The target is UPF0304 protein YPDSF_1971 from Yersinia pestis.

Target sequence: MDMTNAQRLILSNQYKMMTMLDPENAERYRRQQTIVERGFGLQMRELDRDFGEMSEDTCRTIINIMEMHHALQVSWGNLKEKQDLDERRISFLGFDAATESRYLSYVRFMVNTEGRYTHFDSGTHGFNSQTPMWDKYQRMLAIWQSCPRQYHLSAVEISQIINA

Starting nanobody, numbered sequentially rather than by an antibody scheme: QVQLVESGGGLVQPGGSLRLSCAASGFKIRDFPLTWVRQAPGKGPEWIADIGLMGYIRRDDSTKGRFTISRDNAKNTLYLQMTSLKPEDTALYYCTALGVSKEKKNTAKEYRGPGTQVTVSS

Co-folded model of the target and the binder:
Amino acid sequence: MDMTNAQRLILSNQYKMMTMLDPENAERYRRQQTIVERGFGLQMRELDRDFGEMSEDTCRTIINIMEMHHALQVSWGNLKEKQDLDERRISFLGFDAATESRYLSYVRFMVNTEGRYTHFDSGTHGFNSQTPMWDKYQRMLAIWQSCPRQYHLSAVEISQIINA
Amino acid sequence: QVQLVESGGGLVQPGGSLRLSCAASGFKIRDFPLTWVRQAPGKGPEWIADIGLMGYIRRDDSTKGRFTISRDNAKNTLYLQMTSLKPEDTALYYCTALGVSKEKKNTAKEYRGPGTQVTVSS
Repeated sequence: MDMTNAQRLILSNQYKMMTMLDPENAERYRRQQTIVERGFGLQMRELDRDFGEMSEDTCRTIINIMEMHHALQVSWGNLKEKQDLDERRISFLGFDAATESRYLSYVRFMVNTEGRYTHFDSGTHGFNSQTPMWDKYQRMLAIWQSCPRQYHLSAVEISQIINA
Repeated sequence: QVQLVESGGGLVQPGGSLRLSCAASGFKIRDFPLTWVRQAPGKGPEWIADIGLMGYIRRDDSTKGRFTISRDNAKNTLYLQMTSLKPEDTALYYCTALGVSKEKKNTAKEYRGPGTQVTVSS
């Protein structure tokens, strides 16, 4: 995180105020105040690790991916004859923790903090698919969004989506 | 006791507007995709629109310029705003909720209301 001297002054004053408002943690606030006032580069980098950014469009895309998997599961459960489709093929696998960690973090936020899509089975790895999924999910979305009845998919439509 | 109850139907003149409500009790709609369907006398059911958990909407092309589906999870209620009504819109309108069954693996659970009558006539 790059900071101007004006931003550092604001943070320094805020840590001073926090020392007064929350004296139980005063030693921590004084440490942080010293770091931002002196600009100790190694310790300044600690401030960056808790900050990130995700566009509204990316958030909406991940929500649409999750909604699509819900629609697949509901449609599959509604099939009279499931053919060669089983529950594992329509499960939401999540995202790869190694290469898609921000997408995975948003999925976990939606399920665990927002309490949405809680019927999804997180598996033993907590929605870590262990393989990149973004491009596959985009191909699946294109097919799903073209379907006439997106929550009453046929077995053929489900197969087309999951094999995208 | 799980229940969906529609209201807001009635007699309206062509070109008029109505807002239908579908109130749920005994379950939380927030976890279900929801649907409006209509059925005219002597016809099969006609799908109008679906709405997903996070507001994803799919509407039938024939009514999408005139009918708007929405949900209010805090009030546990689904809505259908209808405008520019035509005599052809005369039908029984009902809502459904379709979800994955927790009790029977590999099945869906569907709830359906009794419907509310909409009659568009001079």

Every structure and binding outcome here came from computational prediction, with nothing measured.

The first variant, Lys105Tyr + Ala108Leu, was predicted to bind about as well as the starting design. In the binder's CDR3 loop, Lys105 had only grazed target Glu87, whereas the tyrosine rested against it and hydrogen-bonded to target Asp121. Leu108 reached target Val74 but lost alanine's backbone hydrogen bond to target Gly77. The added contacts brought no net benefit, and neither mutation was kept.

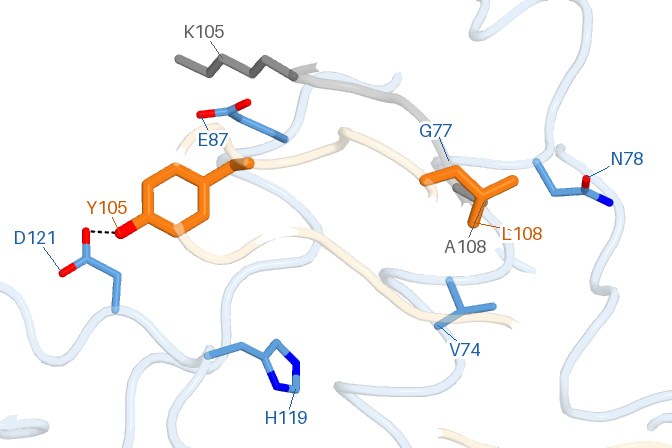
Ala108Leu and Lys105Tyr near target Val74, Gly77, Glu87 and Asp121, with old side chains gray, new ones orange and target residues blue. The close-ups each come from a single predicted structure, whose polar contacts are dashed; some don't hold up in repeat predictions, and the text doesn't count them.

With Arg30His + Ala108His, the modelled interaction got weaker. Arg30 in CDR1 had hydrogen-bonded to the target backbone at Glu114 and Gly115. Histidine lost both bonds, although it relieved the crowding of positive charges beside target Arg116. His108 kept its backbone bond to target Gly77 and traded contact with Asn78 for Val74. Arginine's reach may have been worth the repulsion, but the paired mutations leave the cause open.

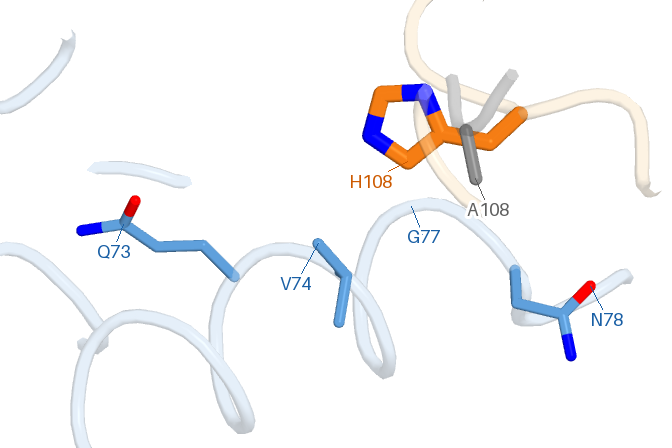
Ala108His beside target Gln73, Val74, Gly77 and Asn78.

Asp31Asn + Arg58Gln left the expected affinity essentially unchanged. Asn31 in CDR1 gained a hydrogen bond to the backbone of target Gly115. In CDR2, where Arg58 had simply leaned on target Gln150, glutamine bonded to the target backbone at Cys147, Pro148 and Gln150. Amides suit exposed backbone, but such bonds replace bonds to water, which may explain the lack of gain.

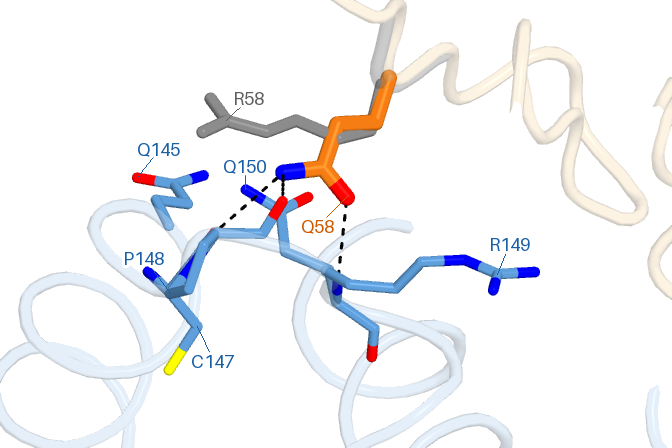
Arg58Gln with target Cys147, Pro148, Arg149 and Gln150.

Pro33Leu + Leu53Asn + Tyr56Trp was predicted to weaken binding greatly. In the starting design, Pro33 lay against target His70 and Tyr151, Leu53 against target His70 and Tyr117, and Tyr56 against target Glu67, Trp144 and Gln150. The variant could not be placed reliably on the target, so its contacts are unknown. Enlarging two interface residues while making a third polar plausibly spoiled the fit.

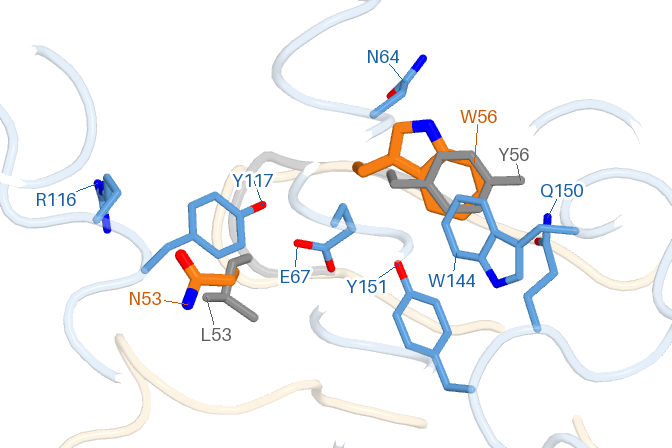
Tyr56Trp and Leu53Asn with target Glu67, Arg116, Tyr117, Trp144 and Gln150.

Met54Phe + Thr107Lys was expected to reduce affinity. Phe54 in CDR2 touched the same target residues as methionine, namely Ile63, Met110, Arg116 and Tyr117, but its backbone no longer hydrogen-bonded to target Arg60 and Glu67. Neighbouring Leu53 also lost its backbone bond to target Arg116. Binder position 107 hardly met the target in either form, so the rigid ring may have been responsible, nudging CDR2 in this design.

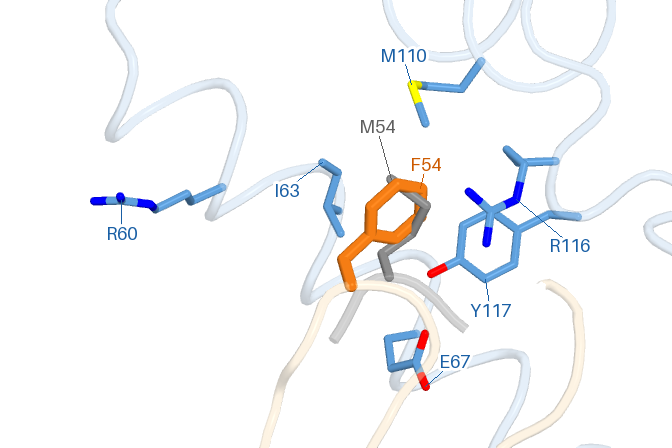
Met54Phe among target Arg60, Ile63, Glu67, Met110, Arg116 and Tyr117.

The modelled interaction also weakened with Asp31Thr + Asn106Phe. Binder position 31 stayed at the fringe of the interface. Phe106 in CDR3 spread across target Gln73, Trp76, Glu87 and Ile90, but gave up asparagine's backbone hydrogen bond to target Lys82. Farther away, the backbones of binder Arg30 and Leu53 both lost their bonds to target Arg116. The wider contact apparently did not repay these losses.

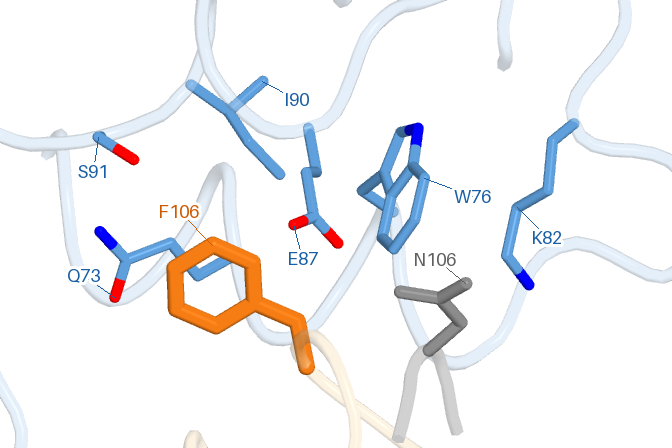
Asn106Phe near target Gln73, Trp76, Lys82, Glu87 and Ile90.

Met54Ile + Leu98Val was predicted to strengthen binding, and this variant replaced the start as the best design so far. Ile54 stayed against target Ile63, Arg116 and Tyr117, but lost contact with Met110 and the backbone bonds to Arg60 and Glu67. Val98 in CDR3 retained target Val74 and released His152. The salt bridge from binder Asp50 to target Arg149 disappeared too. Both new side chains are hydrophobic and branch close to the backbone, but the contacts do not explain the gain.

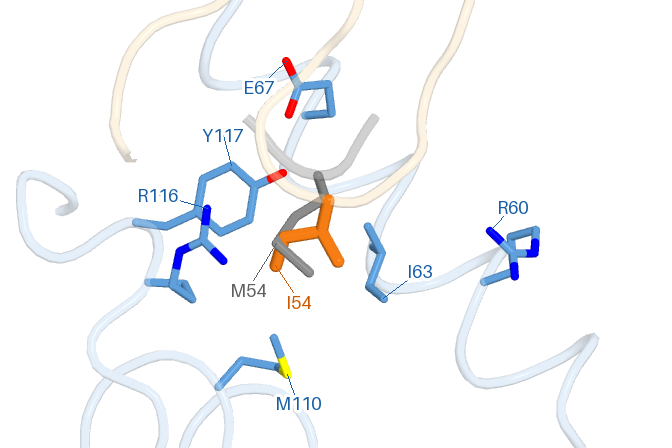
Met54Ile with target Ile63, Met110, Arg116 and Tyr117.

On that new background, Gly52Tyr + Gly55Trp + Asn106Phe was predicted to diminish binding sharply. No dependable model of the complex emerged. Binder Gly52 had just brushed target Glu67 and Tyr151, while Gly55 had no consistent partner. Because Asn106Phe had appeared in a milder loss, suspicion falls on the CDR2 mutations: glycine permits tight turns and close approaches that large rings can obstruct.

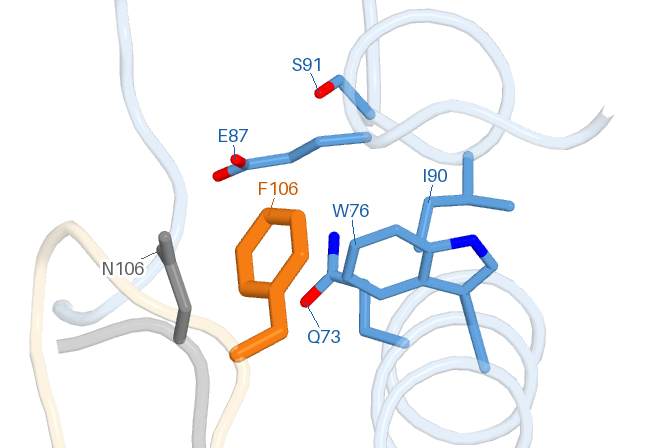
Asn106Phe near target Gln73, Trp76, Glu87 and Ile90, with the old binder laid onto the new pose.

Pro33Ala + Ala108Val was expected to enhance affinity, and both mutations joined Ile54 and Val98 in the best design so far. Ala33 in CDR1 kept proline's contact with target Tyr151 but left His70. Val108 added target Asn78 to its contacts with Val74 and Gly77, while losing the backbone bond to Gly77. Binder Lys102, Asn106 and Glu110 formed hydrogen bonds to target Thr118, Glu87 and Asn78, respectively, as the bond to target Lys82 lapsed. CDR3 may have settled more favorably, though neither mutation can be credited alone.

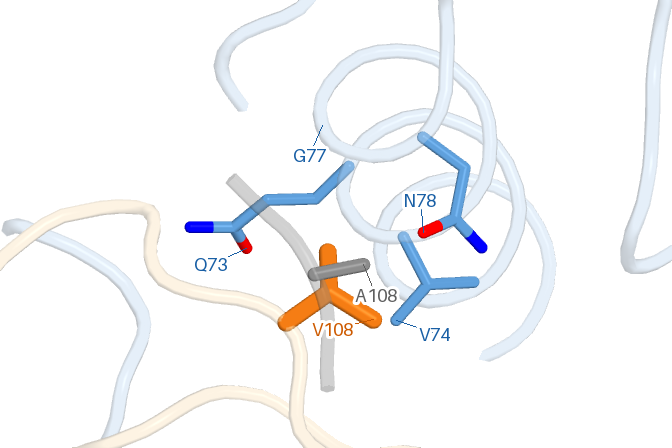
Ala108Val beside target Gln73, Val74, Gly77 and Asn78.

Leu53Glu + Tyr56Ser made the modelled interaction much weaker. Glu53 gained a salt bridge to target Arg116 and a hydrogen bond to target His70, but brought its negative charge close to target Glu67. The small Ser56 lost tyrosine's close contacts with target Glu67, Trp144 and Gln150, including the hydrogen bond to Gln150. Charge repulsion and the vacated space could both have contributed.

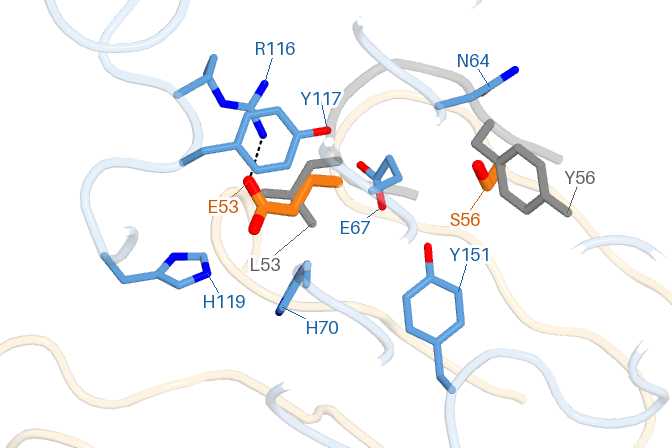
Leu53Glu and Tyr56Ser among target Asn64, Glu67, His70, Arg116 and Tyr117.

Tyr56Ile + Lys102Thr was expected to reduce affinity severely. Ile56 lay against target Ile63 and Asn64, no longer reaching Trp144 or Gln150, and its side chain could offer no hydrogen bond. Thr102 lost lysine's bond to target Thr118 and found no lasting replacement. As in the preceding variant, a shorter residue at binder position 56 accompanied a large loss, suggesting that reach mattered there.

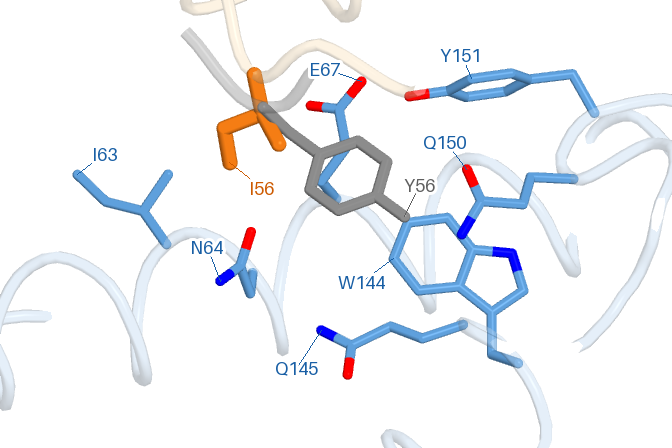
Tyr56Ile with target Ile63, Asn64, Glu67, Trp144 and Gln150.

Predicted binding held steady with Ile54Phe + Val108Ala, so the best design so far stood. Phe54 gained target Met110 and lost Tyr117, while Ala108 withdrew from target Asn78. The backbone of binder Gly55 picked up a hydrogen bond to target Arg60, but binder Arg30 lost several contacts. Phenylalanine was thus tolerated in this setting, and either Val108 contributed little or the two mutations offset each other.

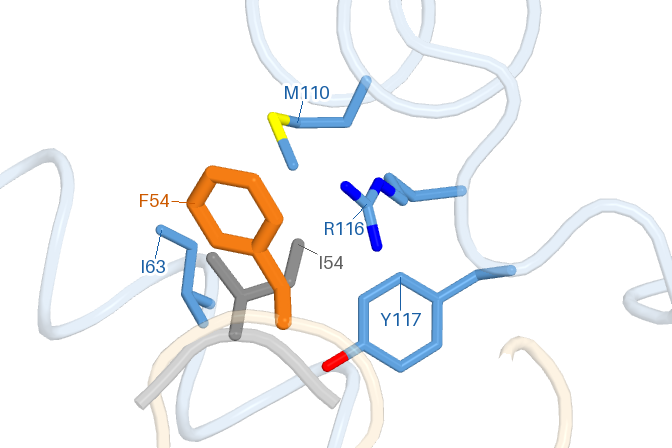
Ile54Phe among target Ile63, Met110, Arg116 and Tyr117.

For Leu53Trp + Tyr56His, the prediction was far weaker binding. The variant had no trustworthy bound arrangement from which to read contacts. Tryptophan may have been too bulky for leucine's place against target His70 and Tyr117, and histidine too short to reproduce tyrosine's hydrogen bond to target Gln150.

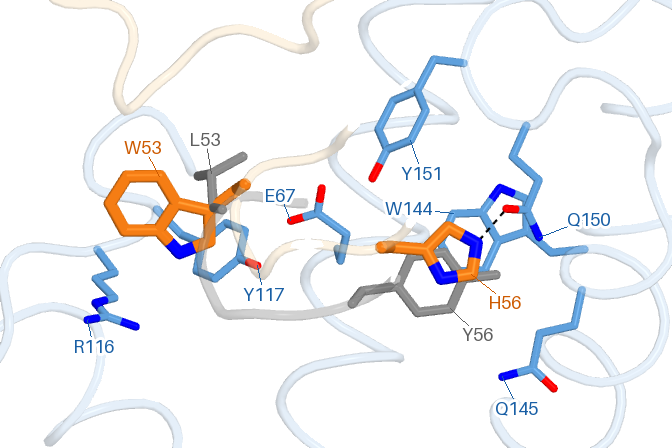
Tyr56His and Leu53Trp with target Glu67, Tyr117, Trp144 and Gln150.

Lys102Asn + Asn106His made no appreciable difference to the modelled interaction and was not retained. His106 preserved the hydrogen bond to target Glu87 while losing contact with Trp76, and Asn102 dropped the bond to target Thr118. That bond therefore looked dispensable, which points to Tyr56Ile as the likelier cause of the loss with Tyr56Ile + Lys102Thr.

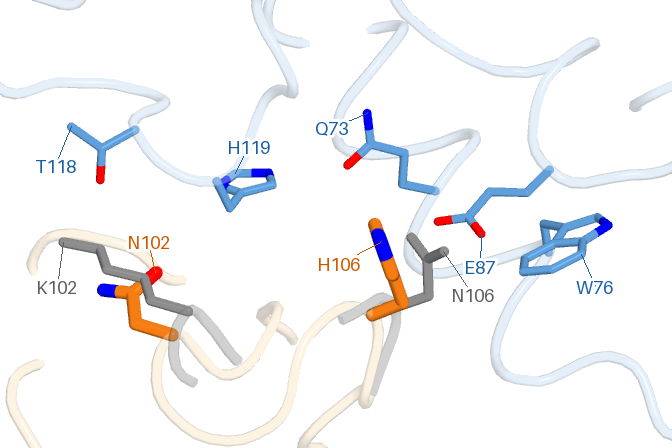
Asn106His and Lys102Asn near target Trp76, Glu87, Thr118 and His119.

Expected affinity likewise stayed level with Ile54Met + Asn106Thr, leaving the best design so far in place. Methionine regained contact with target Met110 and a backbone hydrogen bond to target Arg60. Thr106 only skimmed target Trp76 and Glu87, losing asparagine's hydrogen bond to the latter. A gain in one loop may have balanced a loss in the other, or both positions may simply be tolerant.

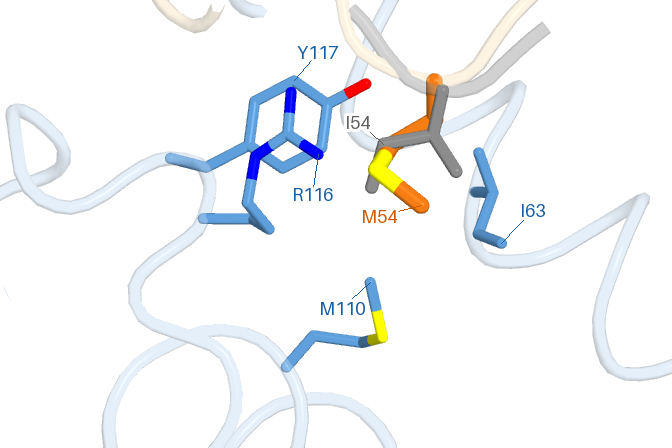
Ile54Met beside target Ile63, Met110, Arg116 and Tyr117.

Ile54Met + Tyr56Arg + Val98Ile was predicted to boost binding slightly, and all three mutations were kept. Arg56 exchanged contact with target Glu67 for Asn64, while preserving contact with Trp144 and the hydrogen bond to Gln150. Like tyrosine, arginine is long and carries a flat group and a hydrogen-bond donor, which may be why it fitted. Met54 again reached target Met110, and Ile98 matched valine's contacts with target His70, Val74 and Tyr151. The small gain cannot be assigned to any one mutation.

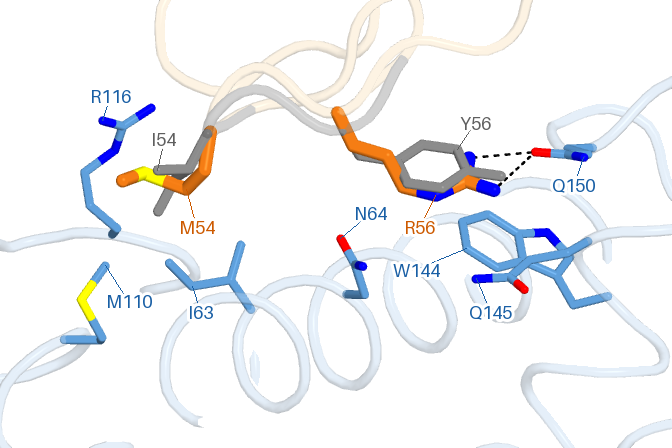
Tyr56Arg and Ile54Met among target Ile63, Asn64, Met110, Trp144 and Gln150.

This last variant was the best overall, with a confidently modelled interface and much stronger predicted binding than the start. It differed from the start by Pro33Ala + Tyr56Arg + Leu98Ile + Ala108Val, position 54 having returned to methionine.

Final nanobody sequence: QVQLVESGGGLVQPGGSLRLSCAASGFKIRDFALTWVRQAPGKGPEWIADIGLMGRIRRDDSTKGRFTISRDNAKNTLYLQMTSLKPEDTALYYCTAIGVSKEKKNTVKEYRGPGTQVTVSS

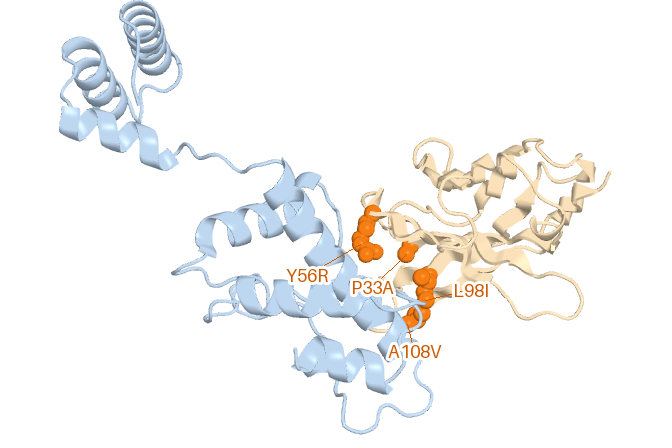
The whole final complex, with the target pale blue, the binder pale orange and side chains that differ from the start as orange spheres.

Taken together, the predictions favored a binder anchored through CDR2. Position 56 suited a long hydrogen-bonding side chain, tyrosine or arginine, able to reach target Trp144 and Gln150. Position 53 suited leucine, lying against target His70 and Tyr117 with its backbone bonded to Glu67 and Arg116, although it was never changed apart from position 56. Position 54 accepted hydrophobic methionine or isoleucine against target Ile63 and Tyr117, with phenylalanine less dependable.

Around this core, the favored designs kept Arg30 to reach the target backbone at Glu114 and Gly115, and placed a small Ala33 against target Tyr151. In CDR3 they used modest branched hydrophobic residues near target Val74: valine or isoleucine at 98, and valine at 108. Binder positions 102 and 106 tolerated other polar side chains.

The predictions argued against large rings in place of binder Gly52 and Gly55, against polar, acidic or very bulky replacements for Leu53, and against serine, isoleucine, histidine or tryptophan at 56. His30 and Phe106 also appeared only in variants with weaker predicted binding. All these warnings rest on combined mutations. Extra contacts alone were a poor guide, since several variants added them without any predicted benefit.